Researcher: The target is an ACB domain-containing protein from Pleosporomycetidae: MAPRTTSPAFEKAYKKATYLQNASNDDMLDLYAYAVIAKAEKDLATTPKPGMFDLAGKAKRSKWEKYVNEGVTPADAEKAYVAKVDELVSKHGLKDTVPAELK

The starting nanobody, numbered sequentially along its chain, is: DVQLVESGGGLVQPGGSLRLSCAASGRTISDYAMGWFRQAPGKAREFVVAIFGNGNTFDAVSLEGRFTISRDNAKNTVYLQINSLRPEDTAVYYCASTREEDDIYAITEEDFAYWGQGTLVTVSS

Modeller: All structures and binding outcomes here are predictions from modelled complexes, not measurements.

Researcher: Does the Asn54Lys variant hold on to the target more tightly?

Modeller: Seemingly not; its predicted grip is far looser. In CDR2, the binder's Asn54 hydrogen-bonds to the backbone of target Ala17 and Leu20 and rests against Thr18 and Tyr19. With lysine, no reliable pose emerges. A long, charged chain probably cannot replace a compact amide at this helix end. The starting design remains our template, the best so far.

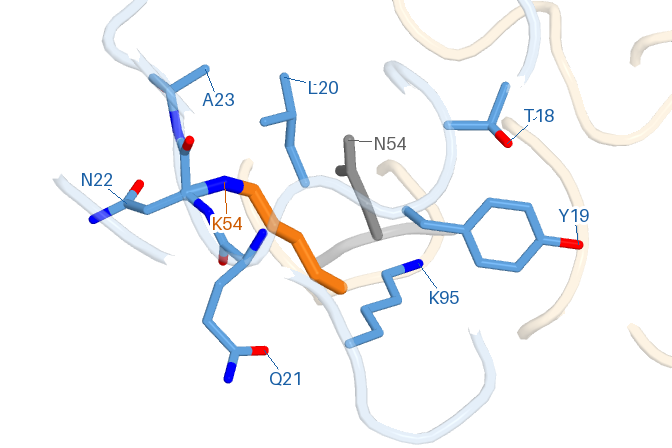
Asn54Lys near target Thr18, Tyr19 and Leu20, with the old side chain gray, the new one orange and target residues blue. Each close-up shows one of several predicted models, with close polar atoms joined by dashes; the discussion ignores those that don't recur across predictions.

Researcher: Does Asp111Glu reduce binding to the target?

Modeller: No, it increases predicted binding. Either acid at this CDR3 position forms a salt bridge with target Lys60, and the binder's Phe58 now also packs against target Met28. The longer side chain may let the binder settle slightly differently while keeping the charge pair. This variant becomes the template.

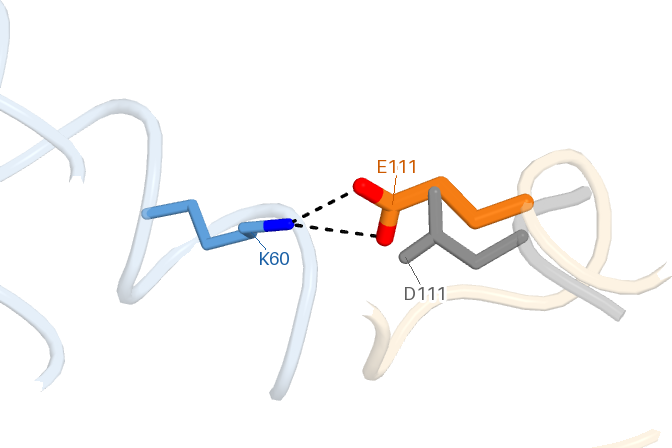
Asp111Glu beside target Lys60.

Researcher: Is Tyr105Phe favourable or unfavourable for binding?

Modeller: Strongly unfavourable in this template, by prediction. The CDR3 tyrosine packs against target Tyr14, Leu31 and Tyr32, and hydrogen-bonds to Tyr81 and, through its backbone, to Lys60. Phenylalanine keeps the ring but lacks the hydroxyl, and the variant finds no dependable pose. The bond to Tyr81 may matter in this setting.

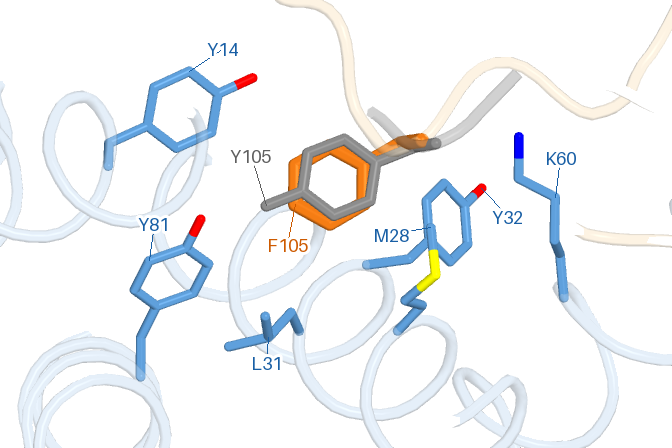
Tyr105Phe among target Tyr14, Leu31, Tyr32 and Tyr81.

Researcher: What is the impact of Ile104Val on binding strength?

Modeller: Predicted strength decreases sharply. Ile104 in CDR3 lies against target Ala17 and Thr18, whereas the valine variant cannot be placed with confidence. Valine is just one carbon smaller, which suggests that this patch of helix needs isoleucine's full reach.

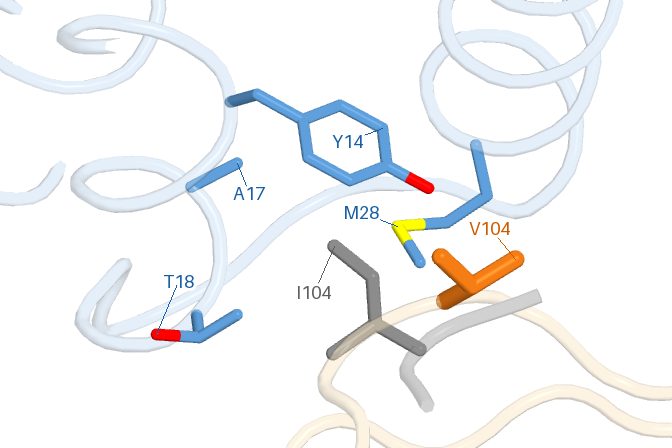
Ile104Val laid onto the earlier pose, near target Ala17, Thr18 and Met28.

Researcher: Does Asn54Leu/Tyr105Arg/Glu110Asn give a tighter hold?

Modeller: Seemingly not; the modelled grip loosens greatly, with no trustworthy pose. Leucine cannot make Asn54's side-chain bond to target Ala17, and arginine puts a charge where a ring meets target Tyr14, Leu31 and Tyr32. Removing the binder's Glu110 charge might ease repulsion from target Asp54, but any benefit is hidden, and the edits' effects cannot be separated.

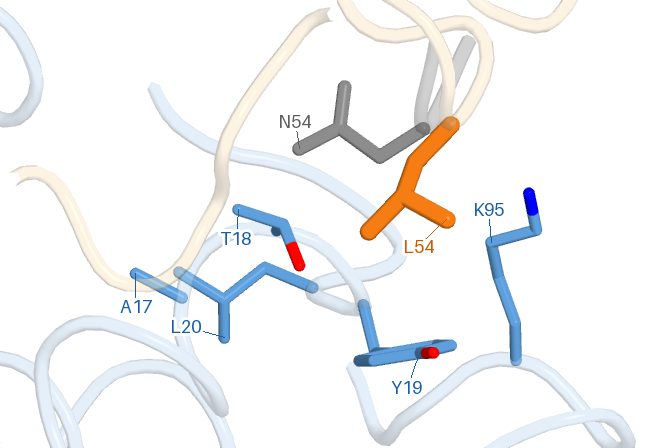
Asn54Leu laid onto the earlier pose, near target Ala17, Thr18 and Tyr19.

Researcher: Does Asn54Tyr reduce binding?

Modeller: Yes, it greatly reduces predicted binding. Asparagine bonds to the target's Ala17 backbone while fitting against Thr18 and Tyr19; tyrosine yields no convincing complex. It can hydrogen-bond too, but its hydroxyl sits beyond a bulky ring, probably out of position for that backbone.

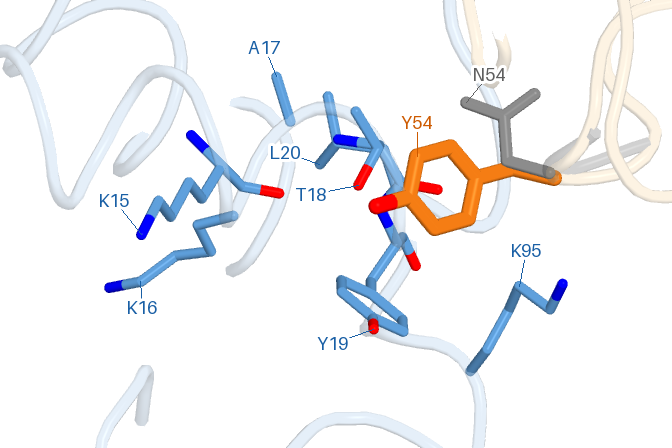
Asn54Tyr laid onto the earlier pose, near target Ala17, Thr18 and Tyr19.

Researcher: Would you call Gly53Ser favourable or unfavourable?

Modeller: Unfavourable, as modelled. The backbone of Gly53 in CDR2 hydrogen-bonds to target Lys95. Serine loses that bond and only grazes Thr18 and Lys95. Glycine may allow a backbone shape that even a small side chain disturbs.

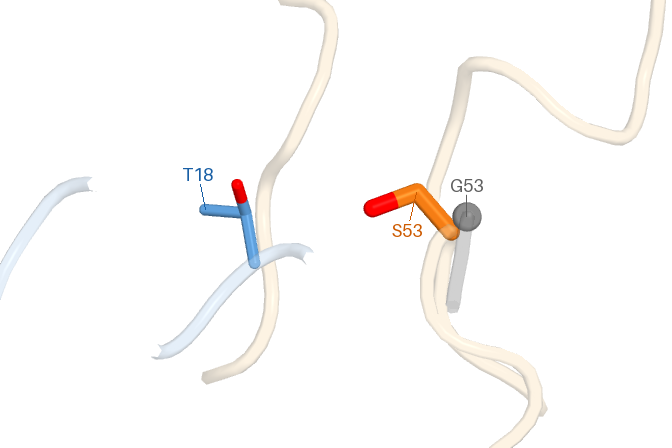
Gly53Ser beside target Thr18.

Researcher: How does Asn54Ser/Phe58Trp/Ile104Leu affect binding strength?

Modeller: Computed strength falls steeply, and the pose becomes uncertain. Serine shortens the side chain that bonds to target Ala17. Tryptophan enlarges the CDR2 ring lying on target Asn25, Met28 and Leu29, and leucine shifts the branch point against Ala17 and Thr18. Each edit keeps the general chemistry but changes the shape, and any of them could be responsible.

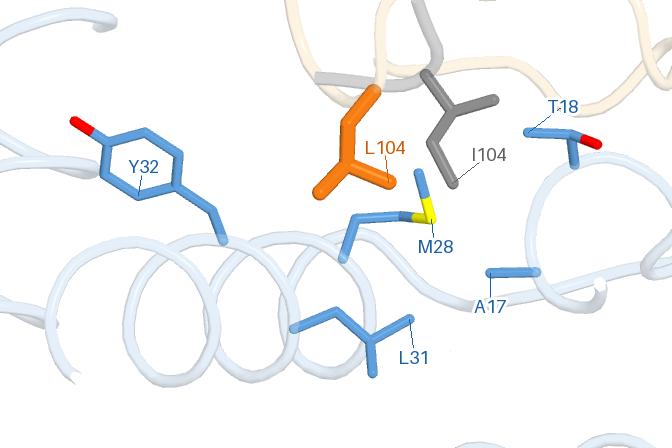
Ile104Leu laid onto the earlier pose, near target Ala17, Thr18 and Met28.

Researcher: Does the Phe52Thr/Asp102Leu/Thr108Ser variant grip more tightly?

Modeller: Seemingly not; it is predicted to hold far more weakly, without a credible pose. In the template, Phe52 of CDR2 touches target Met28, while Asp102 and Thr108 of CDR3 touch target Thr18 and Ala56, respectively. The edits remove a ring, replace an acid with a hydrophobic group and trim a methyl. Lost packing is plausible, but no single cause is isolated.

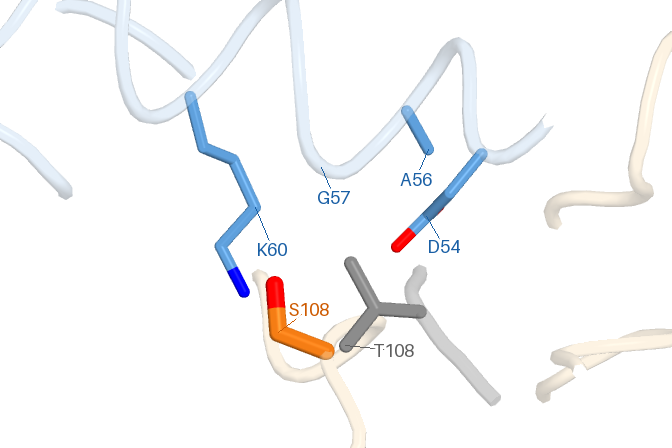
Thr108Ser near target Asp54, Ala56, Gly57 and Lys60.

Researcher: Does Asn56Ile/Tyr105Phe/Phe112Tyr reduce binding?

Modeller: No, predicted binding increases greatly, and this becomes the template. In CDR2, Asn56 touches target Asn22 and Met28 and bonds to the Ala23 backbone. Isoleucine gives up that bond but packs along the target loop from Leu20 to Ala23, as well as on Met28. Phe105 keeps tyrosine's packing and the backbone bond to target Lys60, losing the bond to Tyr81. CDR3 position 112 makes no lasting contact with either ring.

Researcher: But Tyr105Phe alone is strongly unfavourable in the predictions.

Modeller: Yes, so its effect depends on the accompanying edits. Broader packing by Ile56 may make the hydroxyl dispensable, though the gain can only be credited to the combination.

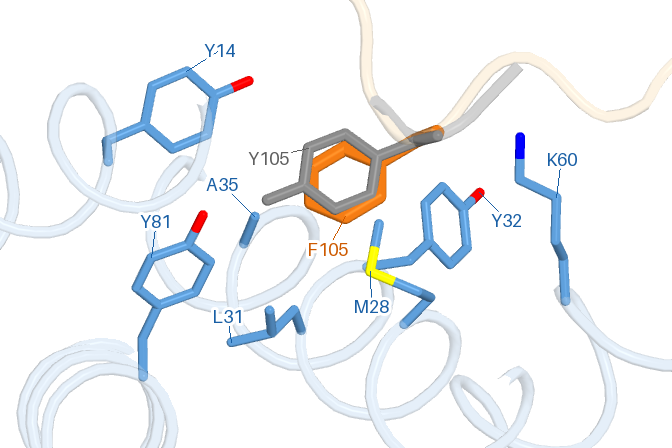
Tyr105Phe among target Tyr14, Leu31, Tyr32, Lys60 and Tyr81.

Researcher: Is Ile56Met favourable or unfavourable?

Modeller: The prediction is unfavourable. Methionine still touches target Gln21, Asn22, Ala23 and Met28, but no longer Leu20. The binder's Asn54 gains a bond to the Leu20 backbone, apparently without compensating. A flexible, unbranched chain may fit this loop less snugly than isoleucine.

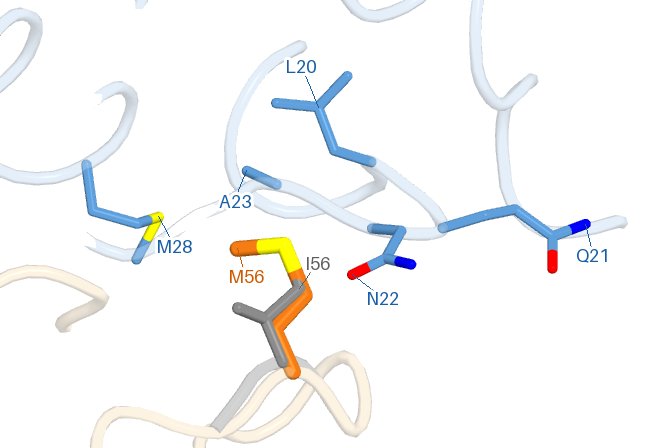
Ile56Met beside target Leu20 to Ala23 and Met28.

Researcher: What does Ile56Asn/Glu100Asp/Phe105Tyr do to binding strength?

Modeller: Expected strength drops markedly. The hydrogen bonds to target Ala23 and Tyr81 return, but binder position 56 loses its packing on target Leu20, Gln21 and Met28. The binder's Asn54 also loses its bond to Ala17 and its contact with Thr18. Neither acid at CDR3 position 100 steadily touches the target. Restoring those polar contacts seems not to offset the losses around CDR2, although no edit is isolated.

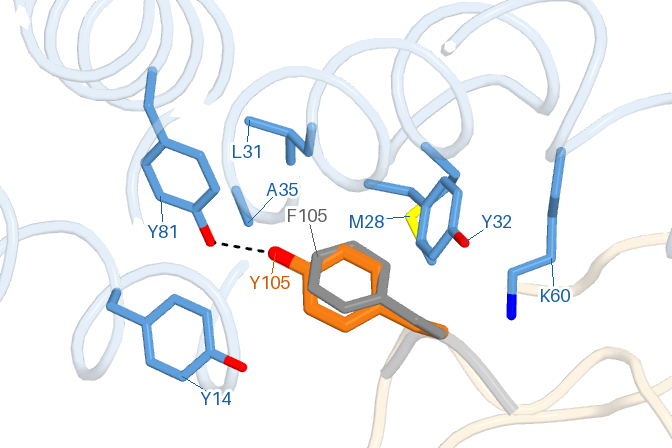
Phe105Tyr among target Tyr14, Leu31, Tyr32 and Tyr81.

Researcher: Does the Thr28Ser variant hold on more tightly?

Modeller: Seemingly not; its modelled grip stays similar. Neither residue at this CDR1 position keeps contact with the target. The binder's Glu110 is no longer near the like-charged target Asp54, but that brings no evident benefit. The template keeps threonine.

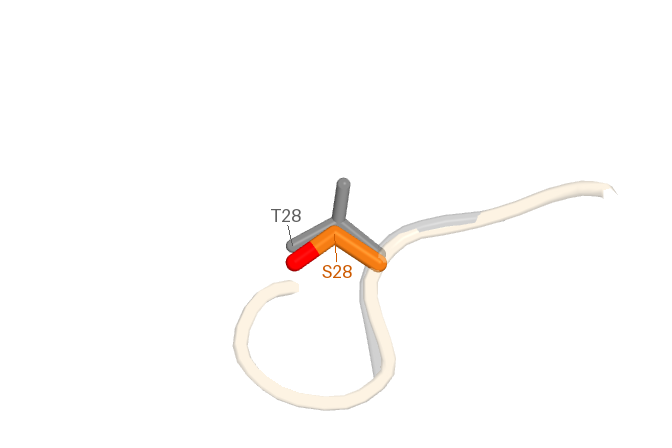
Thr28Ser, with no target residue close enough to draw.

Researcher: Does Thr57Lys reduce binding?

Modeller: No, predicted binding holds. Threonine and lysine alike only brush target Asn25, so this CDR2 position probably has room for a long, charged chain. With nothing gained, the edit is not carried forward.

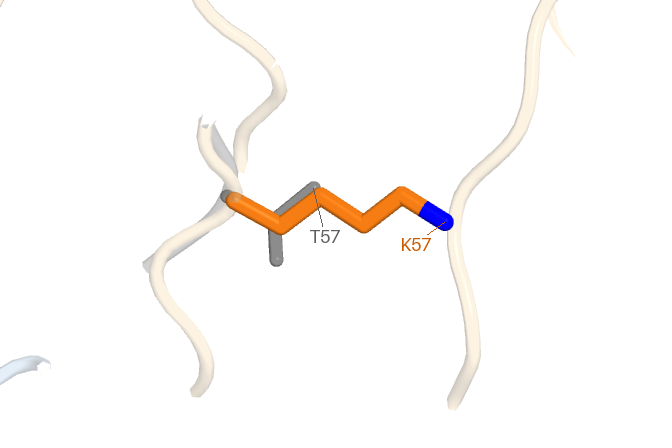
Thr57Lys, with no target residue near enough to show.

Researcher: In the current template, is Asn54Tyr favourable or unfavourable?

Modeller: Strongly unfavourable again, by prediction. Asn54 still bonds to target Ala17 and nestles against Thr18 and Tyr19, and tyrosine again leaves no reliable pose. The improvements elsewhere apparently do not relax the need for a compact amide here.

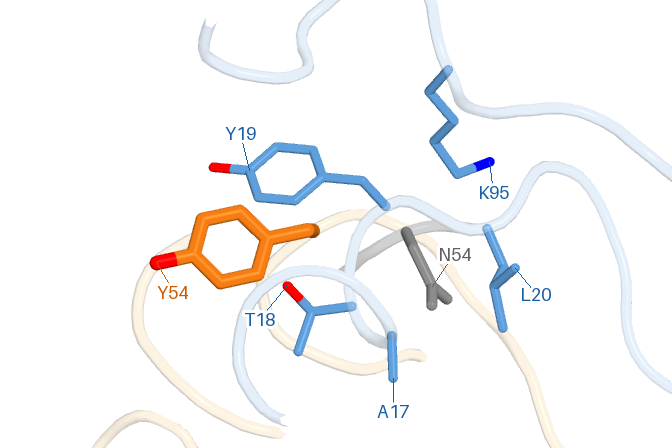
Asn54Tyr near target Ala17, Thr18, Tyr19 and Leu20.

Researcher: What is the impact of Phe58Arg/Asp59Ser/Phe105Leu?

Modeller: Predicted binding strength decreases greatly, and no placement is convincing. The edits remove the ring lying on target Asn25, Met28 and Leu29 and the ring against Tyr14, Leu31 and Tyr32. Asp59 in CDR2 bonds to target Asn25 through its backbone, which serine could in principle preserve. I suspect the lost aromatic packing, but cannot divide the blame.

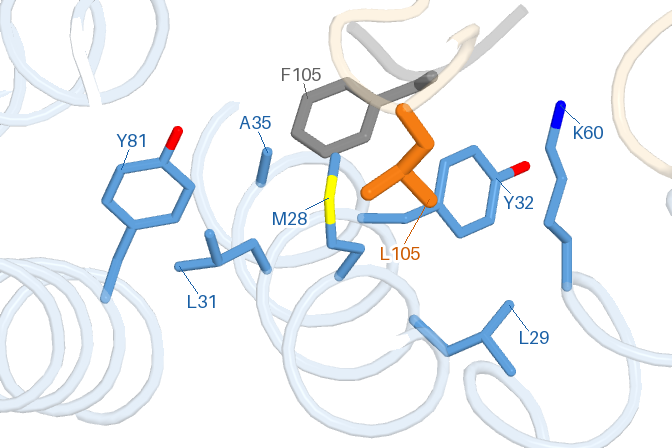
Phe105Leu near target Met28, Leu31, Tyr32 and Tyr81.

Researcher: Does Ile56Val tighten the hold on the target?

Modeller: Seemingly not; the computed grip stays similar, so isoleucine remains. Valine keeps target Asn22, Ala23 and Met28 but does not reach Leu20 or Gln21. Lost Leu20 contact therefore seems insufficient to explain methionine's result. Valine and isoleucine both branch next to the backbone, and that compact hydrophobic shape may matter more than reach.

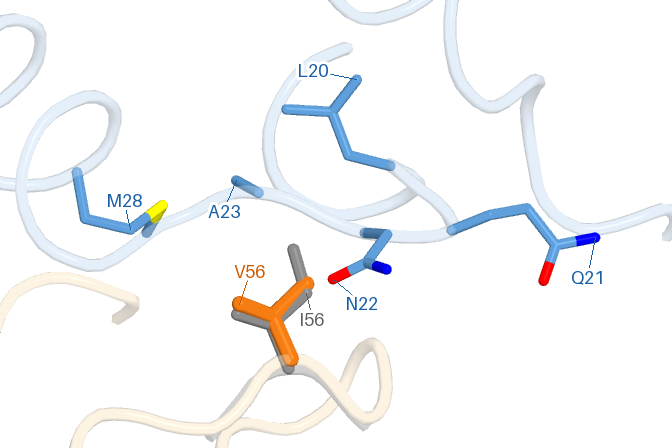
Ile56Val beside target Leu20 to Ala23 and Met28.

Researcher: Does Thr98Ser reduce binding?

Modeller: No, it increases predicted binding and joins the template. Neither residue at this CDR3 position has a steady target contact. The binder's Glu110 is no longer close to target Asp54, but that also happens with Thr28Ser, without a gain. The contacts do not explain this improvement.

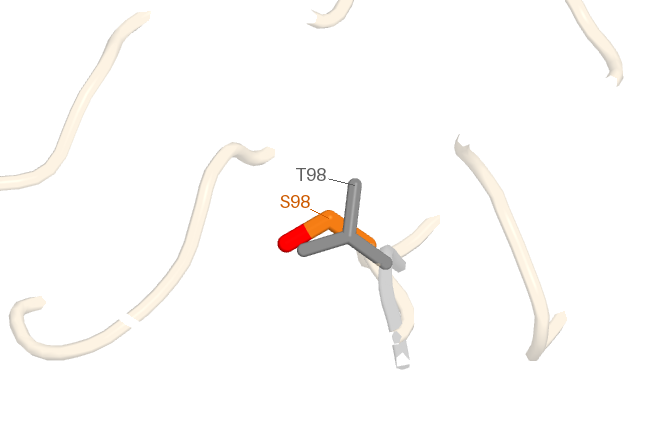
Thr98Ser, with no target residue close enough to draw.

Researcher: Is Glu111Asp favourable or unfavourable?

Modeller: Neither; it looks neutral in the prediction, and glutamate stays. Both acids form the salt bridge with target Lys60. Glutamate's earlier advantage thus seems to depend on the rest of the binder.

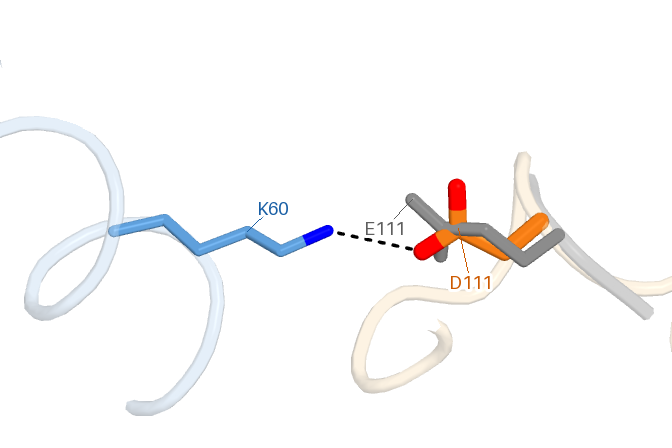
Glu111Asp beside target Lys60.

Researcher: Which design is best overall?

Modeller: The one carrying Asn56Ile/Thr98Ser/Tyr105Phe/Asp111Glu/Phe112Tyr. It is predicted to bind far better than the start, with a confidently modelled interface. Its sequence is: DVQLVESGGGLVQPGGSLRLSCAASGRTISDYAMGWFRQAPGKAREFVVAIFGNGITFDAVSLEGRFTISRDNAKNTVYLQINSLRPEDTAVYYCASSREEDDIFAITEEEYAYWGQGTLVTVSS

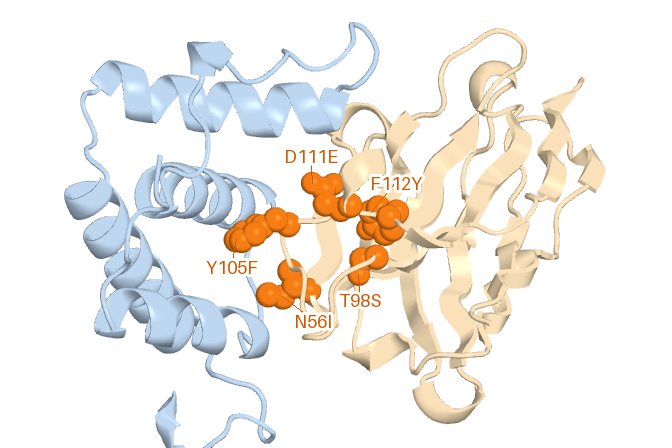
The final complex, with the target pale blue, the binder pale orange and side chains that differ from the start as orange spheres.

Researcher: What does this target want from a binder?

Modeller: The predictions favour closely fitted packing with a few well-placed polar contacts. In CDR2, they favour Gly53, followed by Asn54 to bond to the target's Ala17 backbone. Binder position 56 suits isoleucine or valine against target Asn22, Ala23 and Met28. The binder's Phe52 and Phe58 also cover Met28, and its Asp59 backbone bonds to target Asn25.

In CDR3, they favour Ile104 against target Ala17, Thr18 and Met28, and an aromatic ring at 105 against Tyr14, Leu31 and Tyr32. Phenylalanine serves there when accompanied by Ile56 and Tyr112. Either acid at 111 pairs with target Lys60, and Ser98 is favoured for unclear reasons. The binder's Ile107, Thr108 and framework Phe47 complete the interface around target Ala56.

The predictions argue against serine at binder position 53, lysine or tyrosine at 54, methionine at 56 and a shorter side chain at 104. Replacing the rings at 52, 58 or 105 with non-aromatic residues also looks risky, though that evidence comes only from combined edits.